Antibody Fv substitutions against biotin carboxyl carrier protein

The target was the biotin carboxyl carrier protein of acetyl-CoA carboxylase from Eubacterium.

Target sequence: MGIDDIKNLIREVSQADIDTFEYEENNTRVYISKNSGGNNVSENISTEKNITKTDIADINMDNKEENINEKEIISPLVGTVYLAPGENEEPFVSVGDKIEKGQIVAIVEAMKLMNEIEADCSGTLKKICVKNGEAVEYAQSLFIIEE

Starting heavy and light chains, each numbered sequentially: VH: EVQLQQSGAELVKPGASVKLSCTASGFSSGYSFTHWVKQRPEQGLEWIGRINAEDGDTKYDPKFQGKATITADTSSNTAYLQLSSLTSEDTAVYYCARKYGFKYWGQGTTLTVSS VL: DIVLTQSQKFMSTSVGDRVSVTCKASQNIYFFLAWYQQKPGQSPKALIYSAKRRQSGVPDRFTGSGSGTDFTLTISNVQSEDLAEYFCQQIGSGLLTFGGGTKLEIK

Predicted structure:
Amino acid sequence: MGIDDIKNLIREVSQADIDTFEYEENNTRVYISKNSGGNNVSENISTEKNITKTDIADINMDNKEENINEKEIISPLVGTVYLAPGENEEPFVSVGDKIEKGQIVAIVEAMKLMNEIEADCSGTLKKICVKNGEAVEYAQSLFIIEE
Amino acid sequence: EVQLQQSGAELVKPGASVKLSCTASGFSSGYSFTHWVKQRPEQGLEWIGRINAEDGDTKYDPKFQGKATITADTSSNTAYLQLSSLTSEDTAVYYCARKYGFKYWGQGTTLTVSS
Amino acid sequence: DIVLTQSQKFMSTSVGDRVSVTCKASQNIYFFLAWYQQKPGQSPKALIYSAKRRQSGVPDRFTGSGSGTDFTLTISNVQSEDLAEYFCQQIGSGLLTFGGGTKLEIK
Repeated sequence: MGIDDIKNLIREVSQADIDTFEYEENNTRVYISKNSGGNNVSENISTEKNITKTDIADINMDNKEENINEKEIISPLVGTVYLAPGENEEPFVSVGDKIEKGQIVAIVEAMKLMNEIEADCSGTLKKICVKNGEAVEYAQSLFIIEE
Repeated sequence: EVQLQQSGAELVKPGASVKLSCTASGFSSGYSFTHWVKQRPEQGLEWIGRINAEDGDTKYDPKFQGKATITADTSSNTAYLQLSSLTSEDTAVYYCARKYGFKYWGQGTTLTVSS
Repeated sequence: DIVLTQSQKFMSTSVGDRVSVTCKASQNIYFFLAWYQQKPGQSPKALIYSAKRRQSGVPDRFTGSGSGTDFTLTISNVQSEDLAEYFCQQIGSGLLTFGGGTKLEIK
């Protein structure tokens, strides 16, 4: 994929009614995200909408400054996240909990199937980034763990 | 160290009321759910109900509606189980438990209702 | 109400054996099932949550399996200290009911 191909792709994505684009071929990955400048706080930091121009670097995907000690647990699919087995039930985990890798921390329901979300790292739960019953997108941050 | 410490054994007369306590220590901030479980002599476990101490919300098994009242005092990290109109059917060990999957259990409080 | 049935009230086994304790739910509870061990004179101890997830510090010889309505706690390489009563519990939503228990004796 040459530079001209990349420039054309950026133009097409810029004009399309989509917020993110990802393409991978032969060890080359192209990721393009549109975002709205400083007002992205109201939409979730991981949500990319807005600015129709275009640095290839996605500020919105990288605008968190990670501590080397912090990890995200993300949603592997689009769906509805549940932090508890049911409404007004005891949550799976709470802020301050010691989390072990493989521990169930949430459920994402998609197409009436319940998908267990496992912690992919161990540490202390620092933040719950979503509310119970919230719609979540692929790769949306659900939790922040401090190792 | 995480610990659930329950109040001592009680011997009470039929018709009376009793209030059992469960004091928590070593739990992370932001956790506030306490469950109560009954076990009659030589019998199984029965879930009574639970309280979310953060907002006072309670839920009970219908078998214990009117019999059991669960309360909490966040300043002392203590949950309470009050049992009213006691009968011999209320003679049991009562446990408190915390965390999803009932990871932590108190040592149990023996209640004996005898005339 | 969700009823949990542990059809085996008593089981006998020997050290080194493999034993399976069963629990059947009256309706689909997905994976919202826990297992507890209660030794004589002691409080219950959590073994398994979410059907197959081992609690911290529980030996690998304890494994949970199943989903929906049929669940199993398997104890491999049974040890003498495994003499206890084993209970399943619905830990989803609604009434968090327990099974009737299974007493395991070691010959």

Every structure and effect reported here came from a computer prediction, and none was measured.

1. The first candidate combined heavy Tyr100→Met / light Ser50→Gly. Tyr100, in CDR-H3, lay against target Pro85 and Phe92 and made a backbone hydrogen bond to Glu90; Ser50, in CDR-L2, grazed target Glu116. The pair was predicted to be severely damaging. No reliable binding arrangement emerged. Losing a ring that suited proline and phenylalanine was a plausible cause, but the glycine may have contributed.

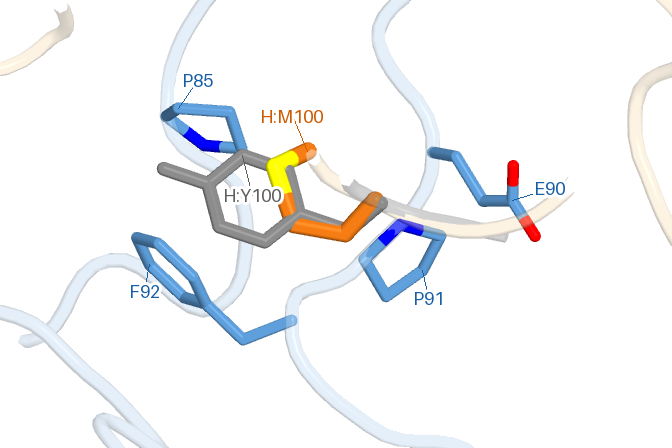
Heavy Tyr100→Met by target Pro85, Glu90 and Phe92, with the old side chain gray, the new one orange and target residues blue. Throughout, dashed lines are the polar contacts of just the one model drawn; the text follows the consensus of the predictions, so the two can differ.

2. Heavy Phe33→Trp altered a CDR-H1 ring that rested on target Glu89, Glu90 and Pro91. It came out ahead in the prediction and became the working design. Tryptophan kept the same partners, and its broader face probably covered more of the proline and the glutamates' carbon stems.

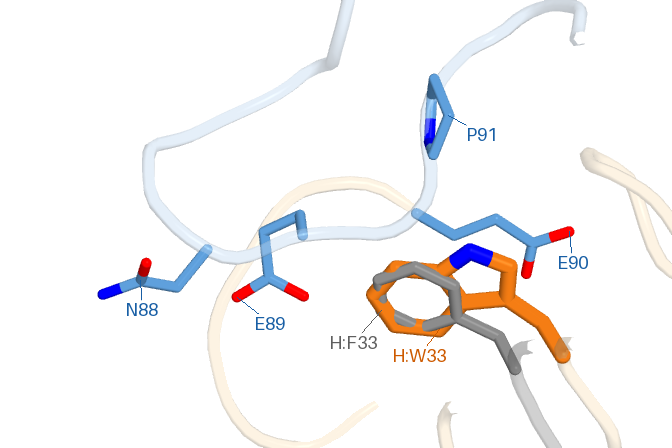
Heavy Phe33→Trp by target Glu89, Glu90 and Pro91.

3. Next came heavy Arg50→Leu / light Tyr49→Ser. Arg50, in CDR-H2, hydrogen-bonded to the backbone of target Asn88, while framework Tyr49 leaned on target Ile104 and bonded to its backbone. The candidate was predicted to bind more weakly. Neither replacement held a lasting contact. Light Arg53 gained a bond to the target Gly102 backbone, and heavy Tyr31 stopped packing against target Glu90. Either lost anchor could have been responsible.

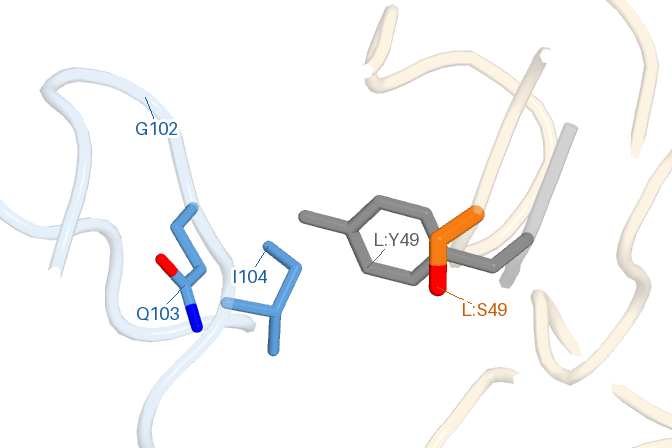
Light Tyr49→Ser by target Gly102, Gln103 and Ile104.

4. Light Phe31→Met replaced a CDR-L1 ring touching target Ile107, Met114 and Glu116. The predicted effect was positive, and the methionine joined Trp33 in the working design. It retained Ile107 and Glu116 but gave up Met114. A flexible hydrophobic chain may have fitted better here, though the contacts alone did not explain the gain.

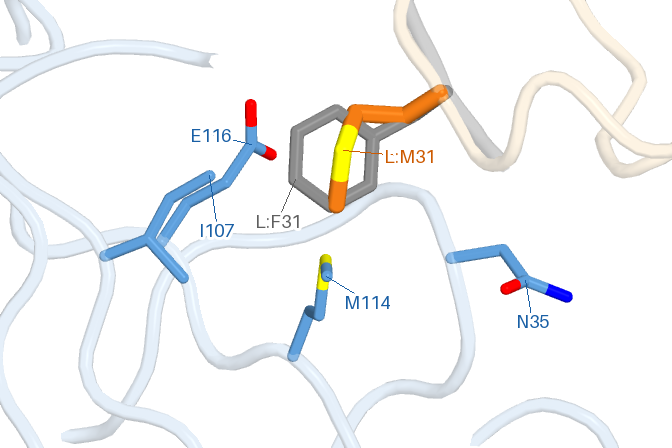
Light Phe31→Met by target Ile107, Met114 and Glu116, with the old binder overlaid on the new pose.

5. Heavy Trp33→Lys / heavy His35→Lys changed the ring over target Glu89, Glu90 and Pro91, along with a histidine hydrogen-bonded to Glu90. By the model, this candidate was less likely to bind. Lys33 touched Glu90 and bonded to the Glu87 and Glu89 backbones, and Lys35 formed a salt bridge with Glu89. The antibody moved: heavy Tyr31 traded its Glu90 bond for target Pro91, Val93 and Ser94, and heavy Ser28 left target Val95 and Gly96. Complementary charge apparently could not replace the original fit.

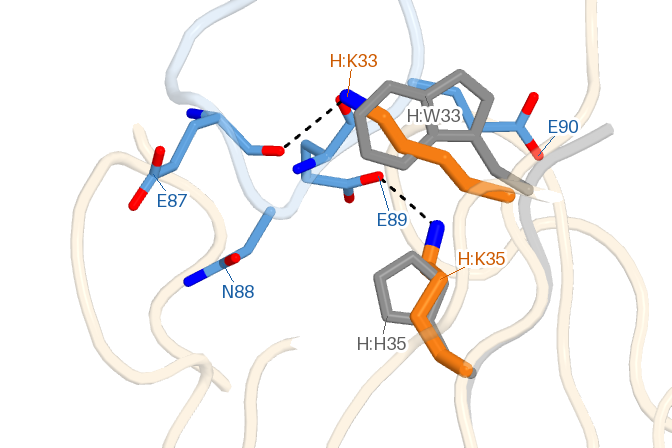
Heavy Trp33→Lys / heavy His35→Lys by target Glu87 to Glu90, with the old binder overlaid on the new pose.

6. Light Phe32→Ile acted on a CDR-L1 residue nestled against target Pro85, Phe92 and Ile107. It fell far behind in the prediction. The model could not place the antibody with confidence. Hydrophobicity alone seemed insufficient, perhaps because a short, branched side chain could not span this patch as a flat ring did.

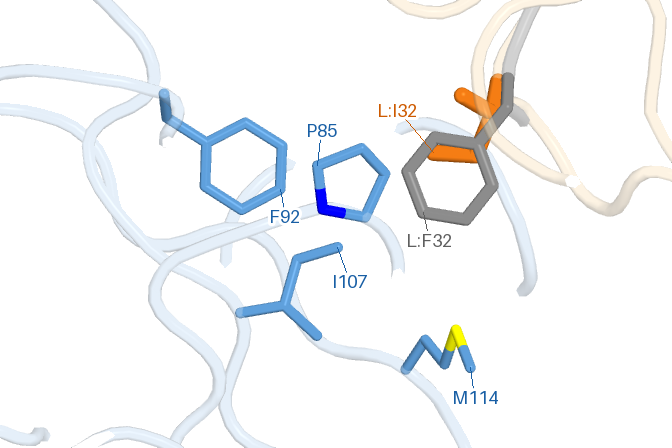
Light Phe32→Ile by target Pro85, Phe92 and Ile107, with the variant overlaid on the earlier pose.

7. Light Ser93→Ile substituted a CDR-L3 serine that sat against target Glu89. The predicted effect was negative. Isoleucine found no stable partner and the antibody repositioned. Heavy Trp33 and Trp47 reached target Asn88 and Trp33 gained a backbone bond to Glu90, while heavy Ser28 lost target Val95 and Gly96 and heavy Tyr31 lost its Glu90 bond. A bulkier, nonpolar group probably sat poorly beside the acidic loop.

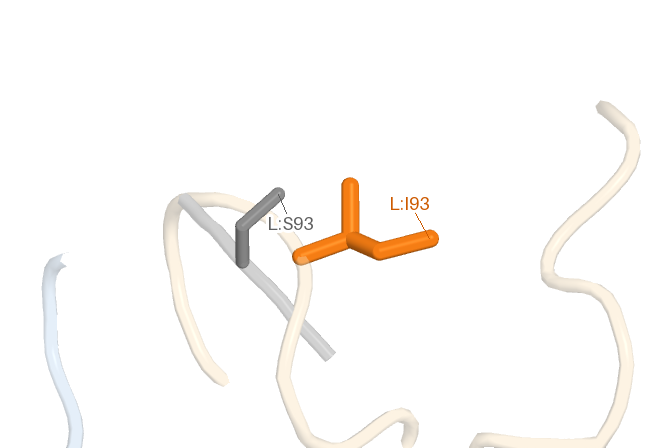
Light Ser93→Ile, with the old binder overlaid on the new pose and no target residue near enough to draw.

8. Heavy Arg50→Glu reversed the charge of the residue bonded to the target Asn88 backbone. Weaker binding was predicted. Glutamate lost that bond and lay close to target Glu89, where repulsion was likely. Like leucine earlier, it could not donate a side-chain hydrogen bond.

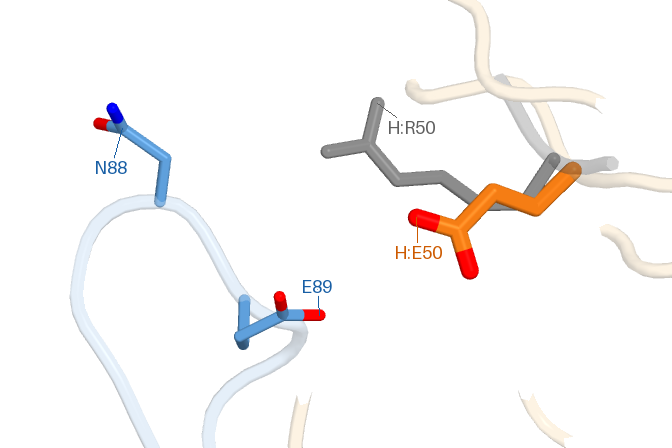
Heavy Arg50→Glu by target Asn88 and Glu89.

9. Light Lys52→Arg changed a CDR-L2 residue with no persistent target contact. It was predicted to be tolerated, with essentially no change, and the working design kept lysine. Arginine formed a salt bridge with target Glu116, but such pairs at an interface edge often barely repay the cost of displacing water.

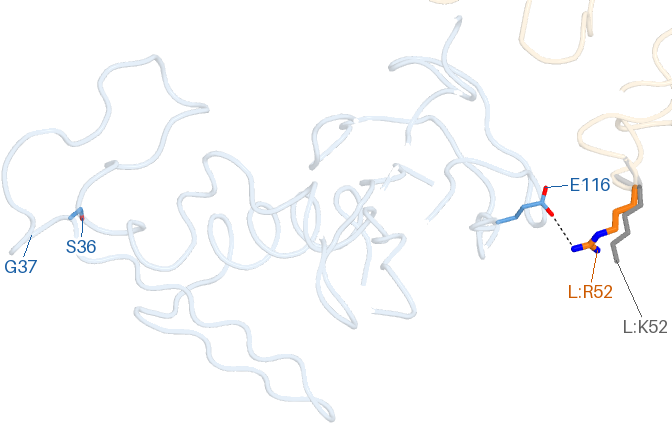
Light Lys52→Arg by target Ser36, Gly37 and Glu116.

10. Light Tyr49→Phe removed the hydroxyl from the framework residue that packed against target Ile104 and bonded to its backbone. The candidate was much less likely to bind, by the model. Phenylalanine merely brushed target Gln103, suggesting that the hydrogen bond had also held the ring in place. The contacts did not explain why this cost more than the earlier pair containing Ser49.

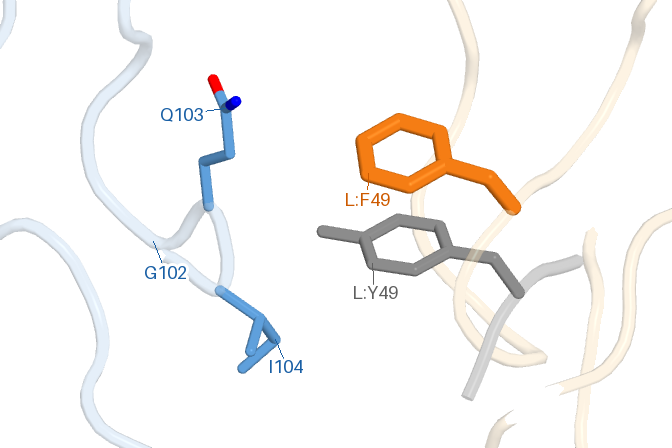
Light Tyr49→Phe by target Gly102, Gln103 and Ile104.

11. Heavy Trp33→Arg / light Ser50→Arg replaced the ring on target Glu89, Glu90 and Pro91 and the serine skimming target Glu116. The predicted effect was strongly negative. No dependable complex was obtained, despite the acidic neighbors. Lost aromatic packing or crowding at light 50 could have been responsible; the two were not separated.

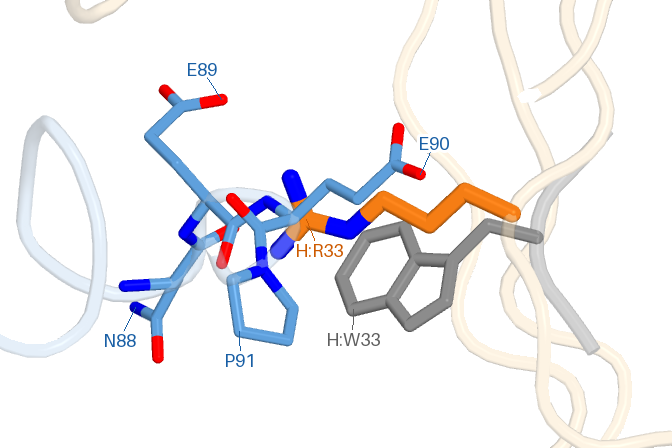
Heavy Trp33→Arg by target Glu89, Glu90 and Pro91, with the variant overlaid on the earlier pose.

12. Light Lys52→Tyr returned to the lysine that lacked a regular partner. This candidate came out behind in the prediction. Tyrosine touched target Arg29 and hydrogen-bonded to Glu116, and light Arg53 reached the target Gly102 backbone as the antibody shifted. The added contacts did not account for the decline, which may have reflected the displacement or the lost positive charge.

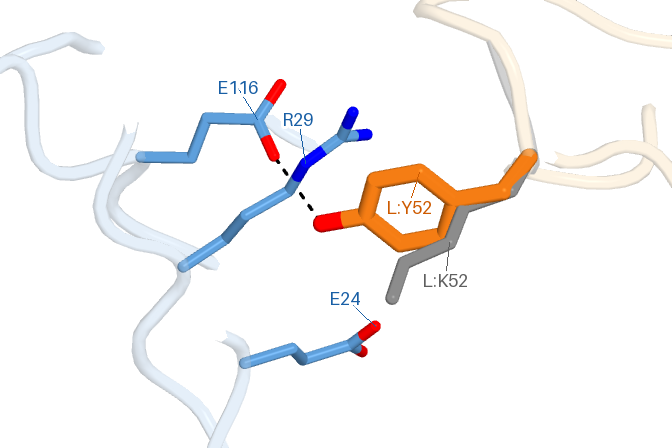
Light Lys52→Tyr by target Glu24, Arg29 and Glu116, with the old binder overlaid on the new pose.

13. Light Ile91→Lys altered a CDR-L3 residue in only faint contact with target Pro85. It was predicted to bind much more weakly. Lysine grazed Pro85 and Glu90 without forming a salt bridge. The antibody moved, separating light Met31 from target Glu116 and light Ser93 from target Glu89. Isoleucine may have supported the surrounding loops in a spot unsuited to an unpaired charge.

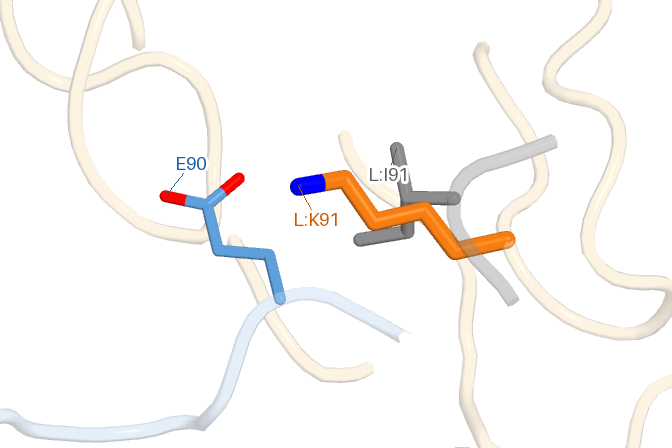
Light Ile91→Lys by target Glu90.

14. Light Arg53→Tyr replaced a CDR-L2 residue that lay against target Ile104 and Glu118 and made salt bridges to Glu116 and Glu118. The prediction was about level, so the working design was unchanged. Tyrosine packed against both glutamates and hydrogen-bonded to Glu118. Positive charge appeared dispensable when a polar ring supplied other contacts.

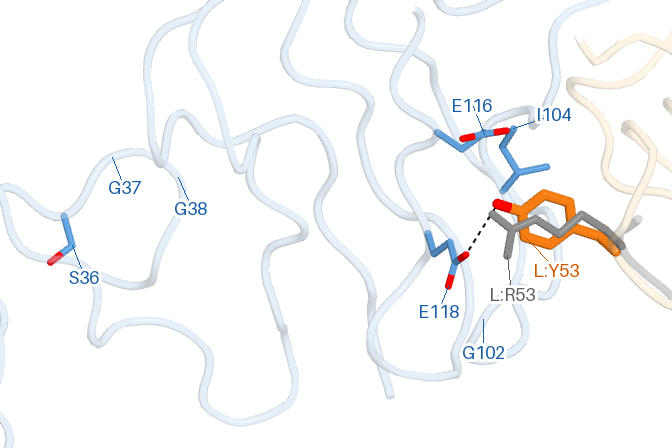
Light Arg53→Tyr by target Ile104, Glu116 and Glu118.

15. Light Gly94→Ala added a methyl group where the CDR-L3 backbone hydrogen-bonded to target Glu89. The substitution was predicted to be highly damaging. The bond survived, so the contacts offered no explanation. The loop may have needed a backbone conformation that glycine adopts more easily.

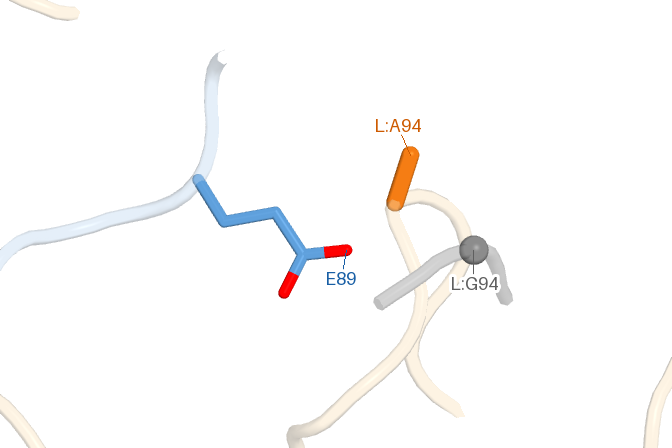
Light Gly94→Ala by target Glu89.

16. Heavy Tyr31→Arg / light Arg53→His changed a CDR-H1 tyrosine that touched and hydrogen-bonded to target Glu90, and the arginine spanning target Ile104, Glu116 and Glu118. The pair was predicted to be advantageous, and both entered the working design. His53 rested on Ile104 and hydrogen-bonded to Glu116, while Arg31 had no consistent partner. Heavy Ser28 lost its bond to the target Val95 backbone, and heavy Tyr100 its backbone bond to target Glu90. With fewer contacts, the gain was hard to explain. A snugger histidine or longer-range attraction between Arg31 and the acidic surface was possible, but neither substitution was tested alone.

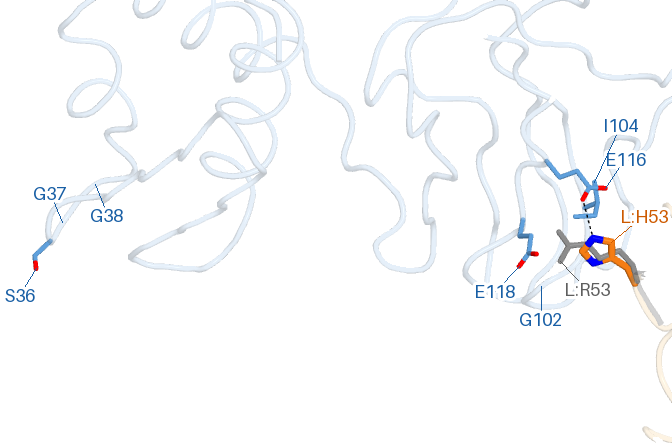
Light Arg53→His by target Ile104, Glu116 and Glu118.

17. Light Lys52→Arg was tried on the updated working design, where lysine lightly touched target Glu116. The predicted effect was neutral, and lysine stayed. Arginine again bridged to Glu116, supporting the inference that this ion pair offered little net benefit.

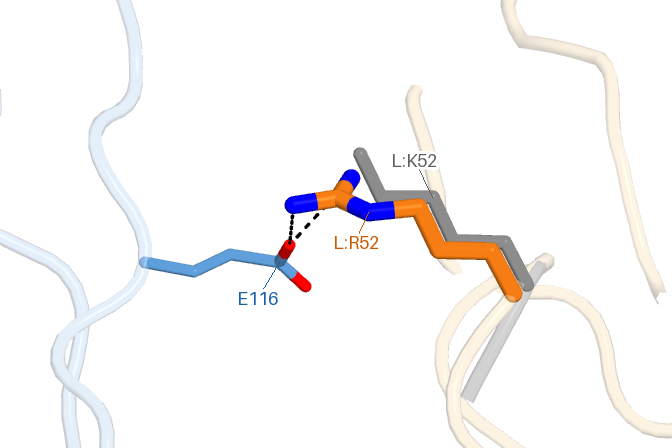
Light Lys52→Arg by target Glu116.

The best design was candidate 16, carrying heavy Tyr31→Arg / heavy Phe33→Trp / light Phe31→Met / light Arg53→His. Its interface was modelled with confidence, and it was predicted to bind much more tightly than the starting antibody.

Final sequences: VH: EVQLQQSGAELVKPGASVKLSCTASGFSSGRSWTHWVKQRPEQGLEWIGRINAEDGDTKYDPKFQGKATITADTSSNTAYLQLSSLTSEDTAVYYCARKYGFKYWGQGTTLTVSS VL: DIVLTQSQKFMSTSVGDRVSVTCKASQNIYMFLAWYQQKPGQSPKALIYSAKHRQSGVPDRFTGSGSGTDFTLTISNVQSEDLAEYFCQQIGSGLLTFGGGTKLEIK

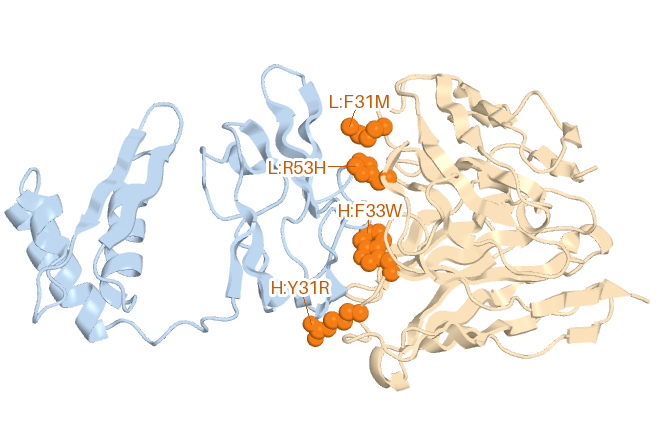
The whole final complex, with the target pale blue, the binder pale orange and side chains differing from the start as orange spheres.

Overall, the predictions favored aromatic packing supported by well-placed hydrogen bonds. Light Phe32 and heavy Tyr100 covered target Pro85 and Phe92, and heavy Trp33 covered target Glu89 to Pro91. Flexible, hydrophobic light Met31 suited target Ile107, and light Tyr49 needed its hydroxyl at target Ile104. Around the target's acidic loop, the favored design kept heavy Arg50 at Asn88, heavy His35 at Glu90, and small light Ser93 and Gly94 at Glu89. Salt bridges from heavy Lys59 to target Glu89 and heavy Lys99 to target Asp97 persisted but were untested. Light 53 accepted arginine or a polar ring, and light 52 either lysine or arginine.

The predictions disfavored removing the central rings, enlarging light 93 or 94, placing lysine at light 91 or tyrosine at light 52, and bringing negative charge near target Glu89. Both candidates that changed light Ser50 fared very poorly, although each carried a second substitution. Acidic as this surface was, the model did not reward positive charge added at the expense of fit.